A binder for this site on the sporulation protein YqfC, from an Oscillospiraceae bacterium, had to cover a chemically mixed patch of strands and loops. Aliphatic and aromatic side chains lay among charged ones and backbone groups, and burying the greasy parts risked stranding their polar neighbors without hydrogen-bond partners. All structures and outcomes here came from computational prediction, not measurement, so real binding may differ.

The target sequence: MKKRMGKRAVSARKSKKEQLSGLLDIPLDMVADVPHITMNDNRELSIENYKSIEVYEPVRICLRCKTYCIVITGNRLEINAITDEEILIHGDINSLSFL

The starting design, a helical minibinder of 84 residues: SMELLEELIEALEEFFAAGSSDPEEMEELVEAAEEFVEEVGEDTEVMKDMRALLETAKGRRPRLVYLILQAILFLLERWREENQ

Predicted complex (target, then binder):
Amino acid sequence: MKKRMGKRAVSARKSKKEQLSGLLDIPLDMVADVPHITMNDNRELSIENYKSIEVYEPVRICLRCKTYCIVITGNRLEINAITDEEILIHGDINSLSFL
Amino acid sequence: SMELLEELIEALEEFFAAGSSDPEEMEELVEAAEEFVEEVGEDTEVMKDMRALLETAKGRRPRLVYLILQAILFLLERWREENQ
Repeated sequence: MKKRMGKRAVSARKSKKEQLSGLLDIPLDMVADVPHITMNDNRELSIENYKSIEVYEPVRICLRCKTYCIVITGNRLEINAITDEEILIHGDINSLSFL
Repeated sequence: SMELLEELIEALEEFFAAGSSDPEEMEELVEAAEEFVEEVGEDTEVMKDMRALLETAKGRRPRLVYLILQAILFLLERWREENQ
């Protein structure tokens, strides 16, 4: 049997599985493409799925996202880490705005 | 220090303005930023933040290095403002 023989049977299962996937109601915030924001108290902020850093000042950080910018205002704002999954911001956080 | 600072800022600005994402170019910029931080040798908050970010850039994916360099440029401009 060539590699392709199992493909017909697997394709039928994939078609059924794809239909079942379409029936599952997955919240949009669990899908890649939207920012995911986690905040601990008013001191720590973790953001996933941003595109770039537009502003980085002690009183203001702006992150470009797909359709808007996230504007963080506060005092002593620092970027503590940039990883594959998130940007970690610490400081005294006063506001978050979406522009 | 100021001559090296201005050359580094200019190089980063040119890199971003060109829309470049060349990994070899980014590695050179990271090395230049590390050299600047070592030459200055201060323990100010700005310099500590730069050192921490640059340390995490080593061996990382080009996308992460790009984001780190964005942050570095802001910190370099802040240091320049404080030391003019």

The starting design faced the target mainly through helix 4, with helix 3 alongside. It served as the first reference, the best design so far, on which each round was built and against which it was judged.

Round 1 combined F74Y and R78M, both on helix 4, for a large predicted loss. The binder's Phe74 had rested on the target's Glu54, Val55 and Tyr56, while its Arg78 had hydrogen-bonded to the backbone of Tyr56 and leaned on Pro58. Tyrosine added a polar hydroxyl, and methionine could not donate that bond. The variant had no reliable pose, and either change could have been responsible.

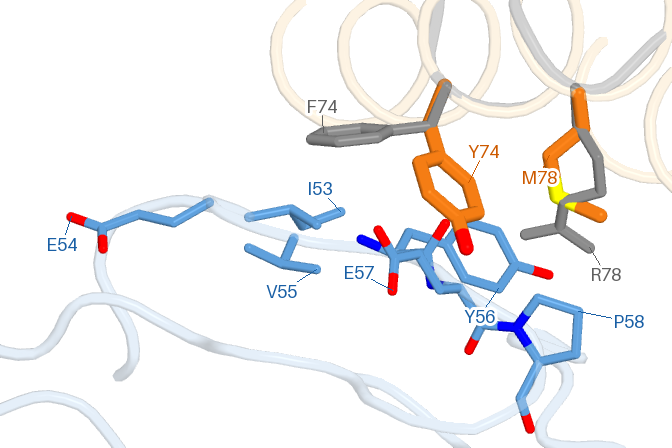
F74Y and R78M overlaid on the earlier pose near target Ile53 to Pro58, with old side chains gray, new ones orange and target residues blue. The close-ups each come from a single predicted structure, whose polar contacts are dashed; the discussion ignores those that don't recur across predictions.

Round 2 tried F74L alone, and it ranked far worse. Leucine kept the position hydrophobic, yet no dependable binding arrangement emerged. The flat ring of phenylalanine probably covered the target strand in a way that a smaller, branched side chain could not.

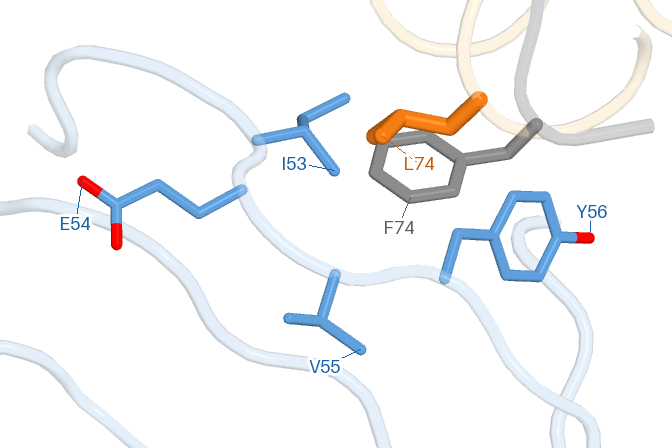
F74L beside target Ile53, Glu54, Val55 and Tyr56.

In round 3, I68L was predicted to be damaging. The binder's Ile68, on helix 4, had touched the target's Ile82, and the model could not place the leucine variant with confidence. These residues are isomers, so the position of the branch may have mattered.

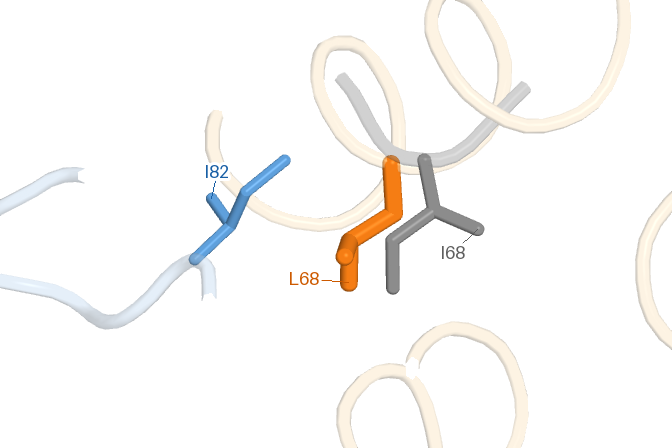
I68L next to target Ile82.

Round 4 introduced L67K and A71K, which together were predicted to destabilize the complex severely. On helix 4, Leu67 had lain against the target's Tyr50 and Ile82, and Ala71 against Tyr56. The variant's placement was uncertain, plausibly because burying charged amines against nonpolar surface strips them of water without compensation.

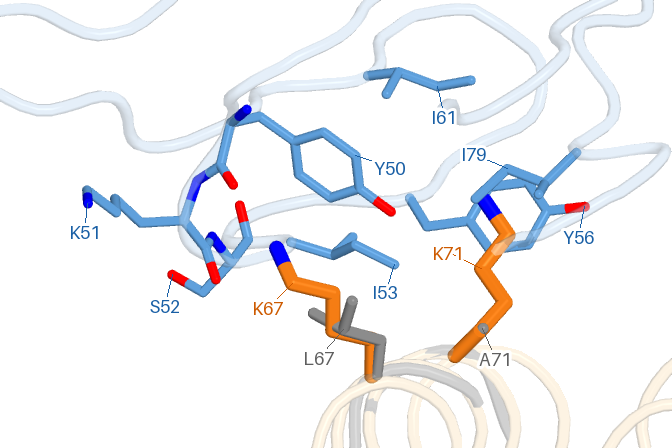
L67K and A71K overlaid on the earlier pose, near target Tyr50, Ile53, Tyr56 and Ile79.

L67E with F74W, in round 5, ranked much worse. Glutamate brought a negative charge to Leu67's nonpolar contact, and tryptophan put a larger ring where Phe74 had met the strand. Either could have spoiled the fit, but no trustworthy pose was available to tell.

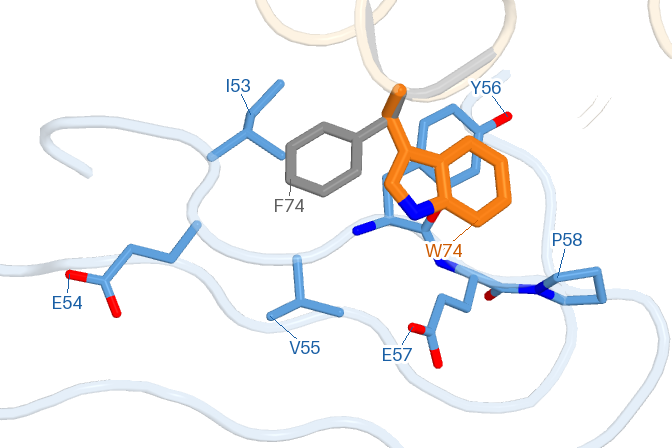
F74W overlaid on the earlier pose, along target Ile53 to Pro58.

Round 6 paired D49I with R78L and gave a large predicted loss. Isoleucine removed a negative charge on helix 3 that had sat near the target's Glu78, while leucine gave up Arg78's hydrogen bond to the target backbone. The pose was unresolved, and any benefit from the first change could have been masked by the second.

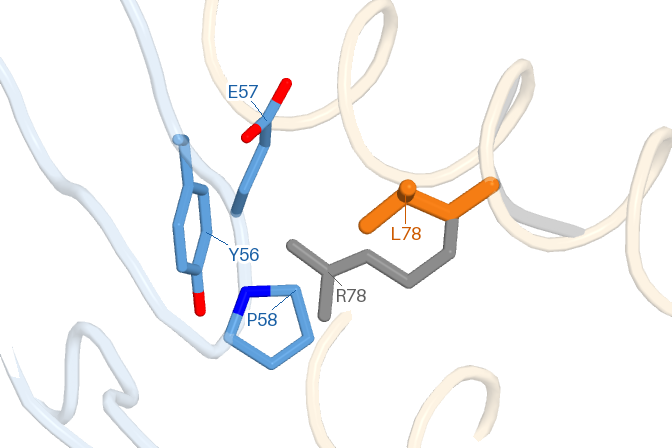
R78L overlaid on the earlier pose, near target Tyr56, Glu57 and Pro58.

Round 7 brought R63D and R78Y, a pair predicted to be highly damaging. These arginines, near opposite ends of helix 4, had bonded to the target backbone at Lys51 and Tyr56. Aspartate cannot ordinarily donate a hydrogen bond, and tyrosine offers a very different geometry, which may explain why no convincing pose remained.

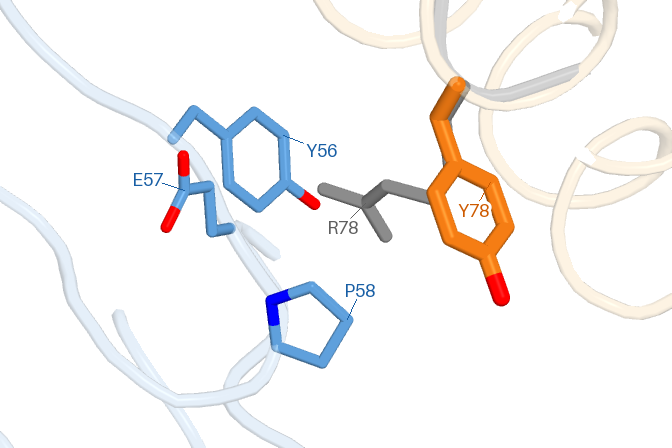
R78Y overlaid on the earlier pose, beside target Tyr56, Glu57 and Pro58.

In round 8, D49Q gave a predicted gain and became the reference. Where the binder's Asp49 had faced the like charge of the target's Glu78, Gln49 rested against that residue and hydrogen-bonded to Tyr56. The longer, neutral amide apparently relieved a repulsion while reaching a new partner.

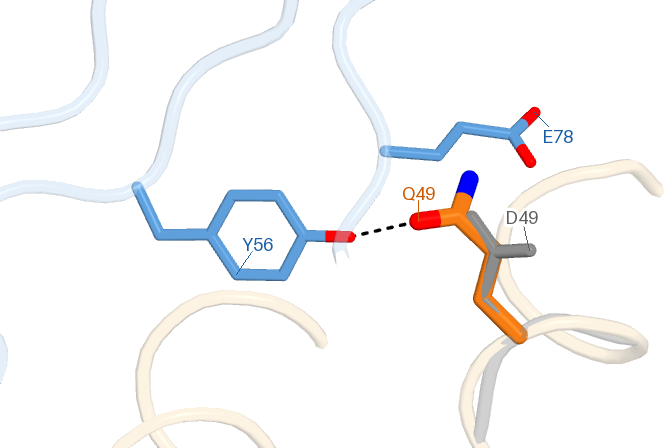
D49Q near target Tyr56 and Glu78, with the old binder overlaid on the new pose.

Round 9 added K48R and A71I, which were predicted to stabilize the complex and were both carried forward. Lys48, on helix 3, had had no lasting partner, whereas Arg48 formed a salt bridge with the target's Glu78. Ile71 kept alanine's contact with Tyr56 and extended to Ile53 and Ile79, a nonpolar cluster suited to a branched hydrocarbon.

Elsewhere, the binder's Arg63 gained a bond to the backbone of Asp84, while its Leu53 and Leu67 left Ile82 and its Gln70 stopped packing against the target's Ile53. The credit could not be divided between the two changes.

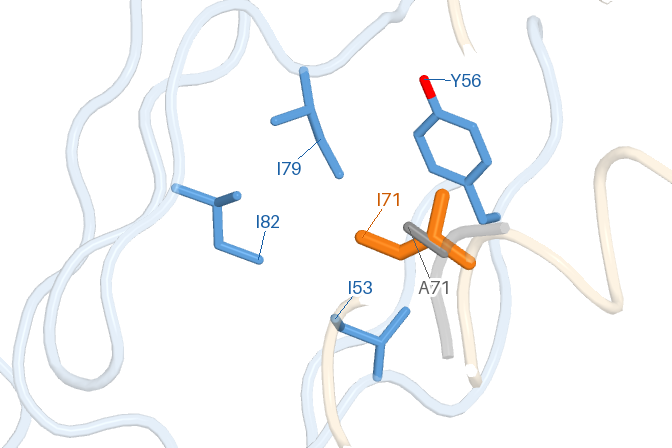
A71I among target Ile53, Tyr56, Ile79 and Ile82.

With R78Q, round 10 ranked worse. Gln78 only grazed the target's Pro58 and made no bond to the Tyr56 backbone, and the binder's Arg48 also lost its salt bridge. Glutamine can donate hydrogen bonds but was probably too short here.

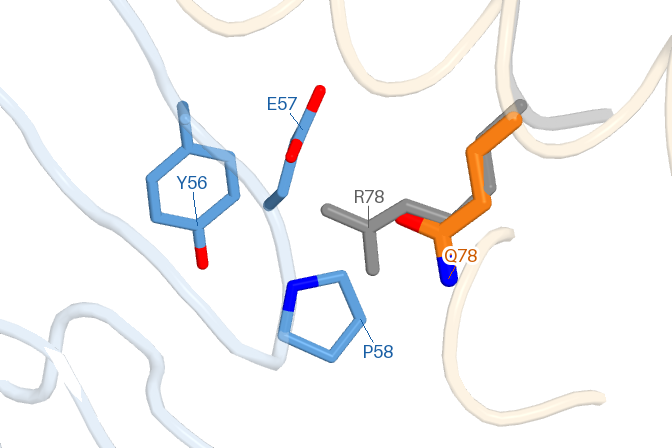
R78Q near target Tyr56, Glu57 and Pro58.

Round 11 tested R78K, and the predicted loss was large. Lysine preserved the positive charge, yet the complex had no well-defined pose. Taken with the glutamine result, this suggested that the position needed arginine's reach and flat, hydrogen-bonding guanidinium group.

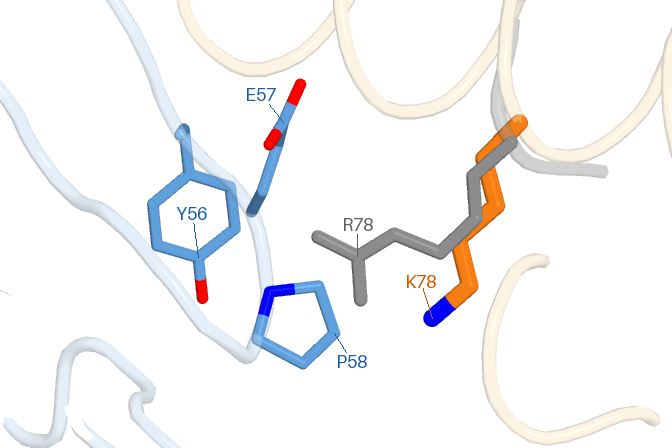
R78K beside target Tyr56, Glu57 and Pro58.

A52K and E77R, in round 12, were predicted to be advantageous, and both entered the reference. Ala52, on helix 3, had made no persistent contact, but Lys52 reached the backbone of the target's Asn80 with a hydrogen bond. The binder's Gln70 also settled back against Ile53. Position 77, on helix 4, had no regular partner before or after, although its charge reversal could have contributed near this acidic surface.

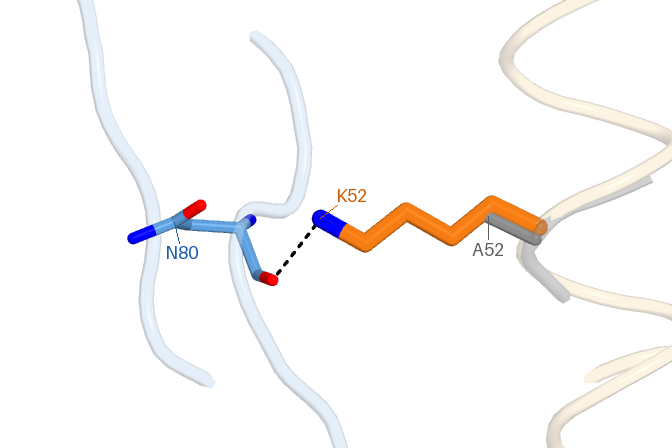
A52K next to target Asn80.

Round 13 made the change L64A, which ranked far worse. Leu64, early in helix 4, had nestled against the target's Ile82 and Thr83, and alanine merely brushed them and Asp84. The binder's Arg63 lost its backbone bonds to Lys51 and Asp84. New contacts from Arg61 to Asp84 and from Phe74 to Ile53 did not compensate, suggesting that leucine's bulk had helped seat this end of the helix.

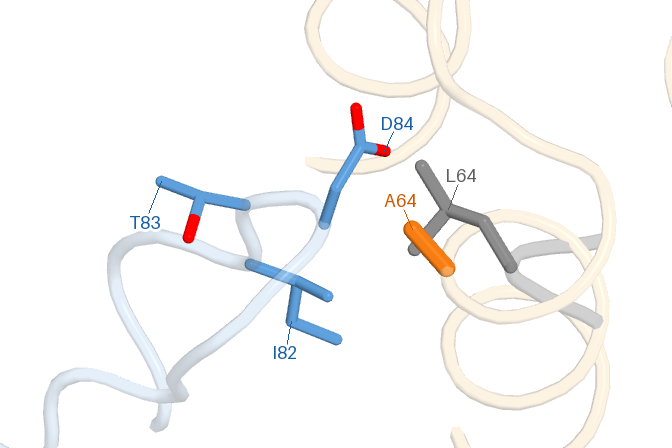
L64A near target Ile82, Thr83 and Asp84.

Round 14 combined P62L with I71A for a predicted loss. Neither residue at position 62 engaged the target consistently, while Ala71 kept Tyr56 but let go of the target's Ile53 and Ile79. The binder's Leu53 and Leu67 returned to Ile82, and Arg63 lost its bond to Asp84. This partly reversed round 9 and pointed toward the value of Ile71, though replacing the proline at the start of helix 4 might also have mattered.

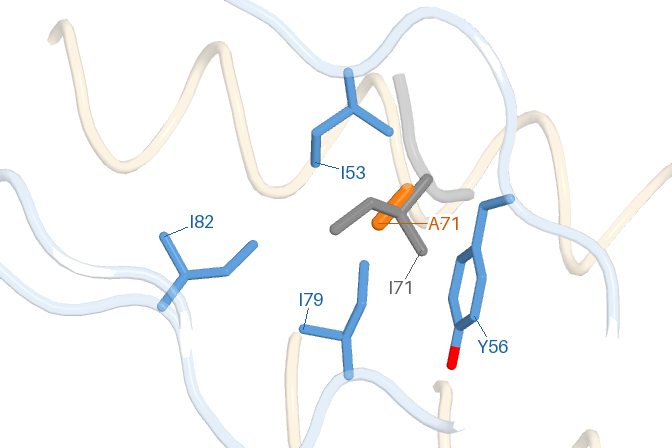
I71A facing target Ile53, Tyr56, Ile79 and Ile82.

In round 15, E45Q and Q70E were predicted to destabilize the complex greatly. Glu45, on helix 3, had sat near the like-charged target Glu78. Gln45 scarcely met that residue, and the binder's Arg48 lost its salt bridge to it. Glu70 still bonded to the backbone of Ile53 but no longer packed against it. Burying a carboxylate there may have been costly, but the pairing left the cause open.

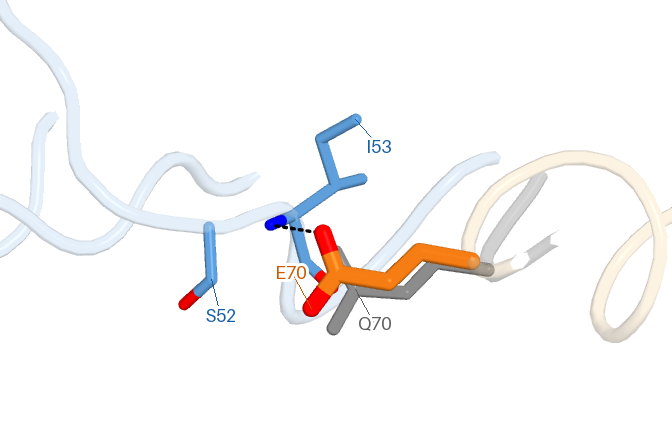
Q70E beside target Ser52 and Ile53.

S20E, in round 16, was predicted to be tolerated, ranking about level with the reference, which stayed unchanged. Neither serine nor glutamate in this binder loop kept up any contact with the target.

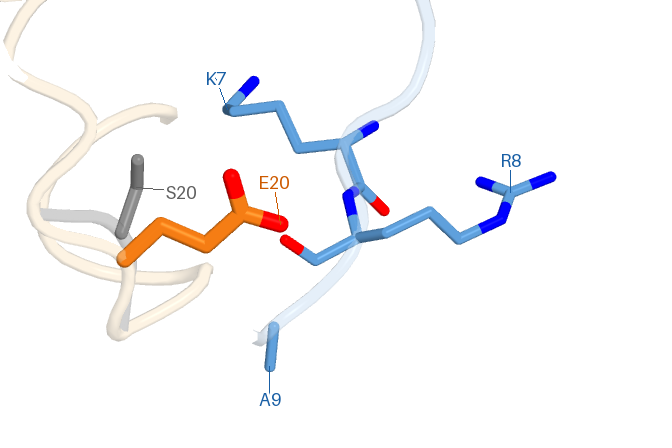
S20E with target Lys7, Arg8 and Ala9, the old binder overlaid on the new pose.

Round 17 tried L67G, with a large predicted loss. In the reference, Leu67 had covered the target's Tyr50 and Ile53. Glycine kept only a faint touch on Ile53, and the binder's Arg63 lost its bond to the Lys51 backbone. Removing the side chain probably left a gap, and glycine may also have loosened the helix.

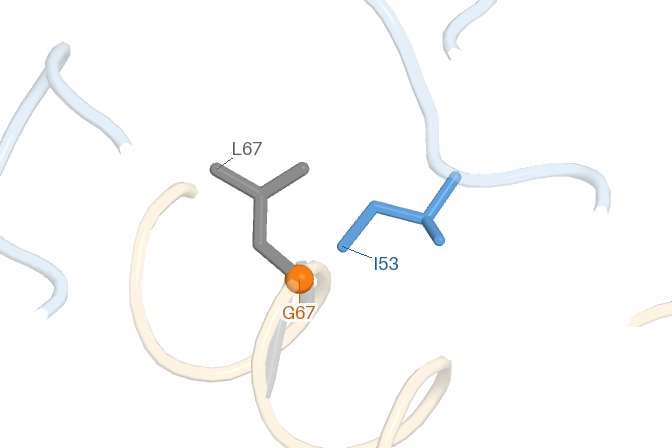
L67G near target Ile53, with the old binder overlaid on the new pose.

Round 18 paired I71F with F74M and ranked much worse. Phe71 extended isoleucine's contacts to the target's Ile82 and Ile87, Met74 added Ile53 to its neighbors, and the binder's Lys52 leaned on Asn80. However, Arg63 lost its backbone bonds to Tyr50 and Lys51, and Gln70 its bond to Ile53. The new side chains may have shifted the helix, buying wider packing at the expense of hydrogen bonds.

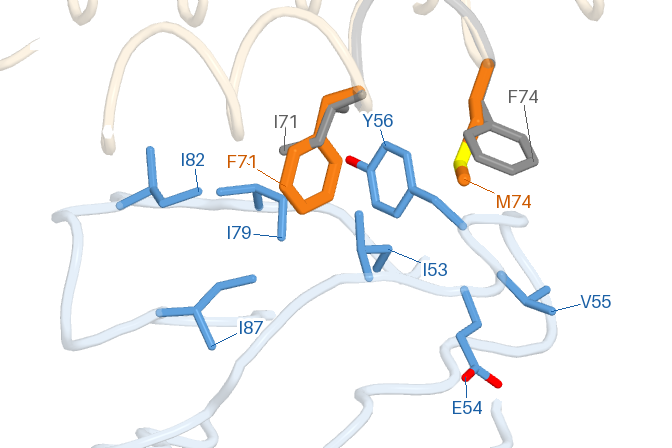
I71F and F74M near target Ile53 to Tyr56, Ile79, Ile82 and Ile87, with the old binder overlaid on the new pose.

L64V and F74Q, in round 19, were predicted to be very damaging. Val64 touched the target's Thr83 and Asp84 but not Ile82, and Gln74 kept Tyr56 while losing Glu54 and Val55. The binder's Arg61 picked up Asp84 and its Leu67 picked up Ile82, but Gln70 stopped packing on Ile53. Both smaller side chains covered less nonpolar surface, so either could have driven the loss.

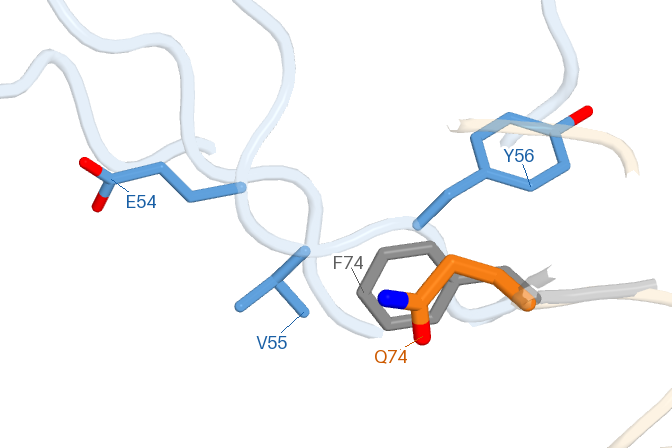
F74Q beside target Glu54, Val55 and Tyr56.

The best design was the reference from round 12, carrying K48R, D49Q, A52K, A71I and E77R. It ranked far better than the start, and its interface was predicted with confidence.

Its sequence: SMELLEELIEALEEFFAAGSSDPEEMEELVEAAEEFVEEVGEDTEVMRQMRKLLETAKGRRPRLVYLILQIILFLLRRWREENQ

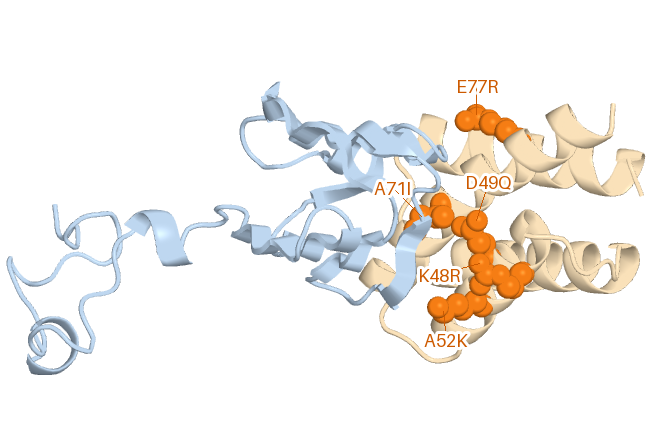
The whole final complex, with the target pale blue, the binder pale orange and side chains that differ from the start as orange spheres.

Overall, the predictions favored a closely fitted nonpolar face on the binder's helix 4: leucines at 64 and 67 over the target's Ile82, Thr83, Tyr50 and Ile53, isoleucine at 68, isoleucine at 71 among Ile53, Tyr56 and Ile79, and phenylalanine at 74 along the strand. Around that face they favored hydrogen bonds to the target backbone from Arg63, Gln70 and especially Arg78. On helix 3, the preferred design placed neutral Gln49 and positive Arg48 beside the target's Glu78, with Lys52 reaching Asn80.

The predictions argued against shrinking the leucines, replacing Phe74 or Arg78 even with similar residues, and putting charges into the nonpolar face. They also disfavored an aspartate at 49 and extra packing that came at the cost of backbone hydrogen bonds.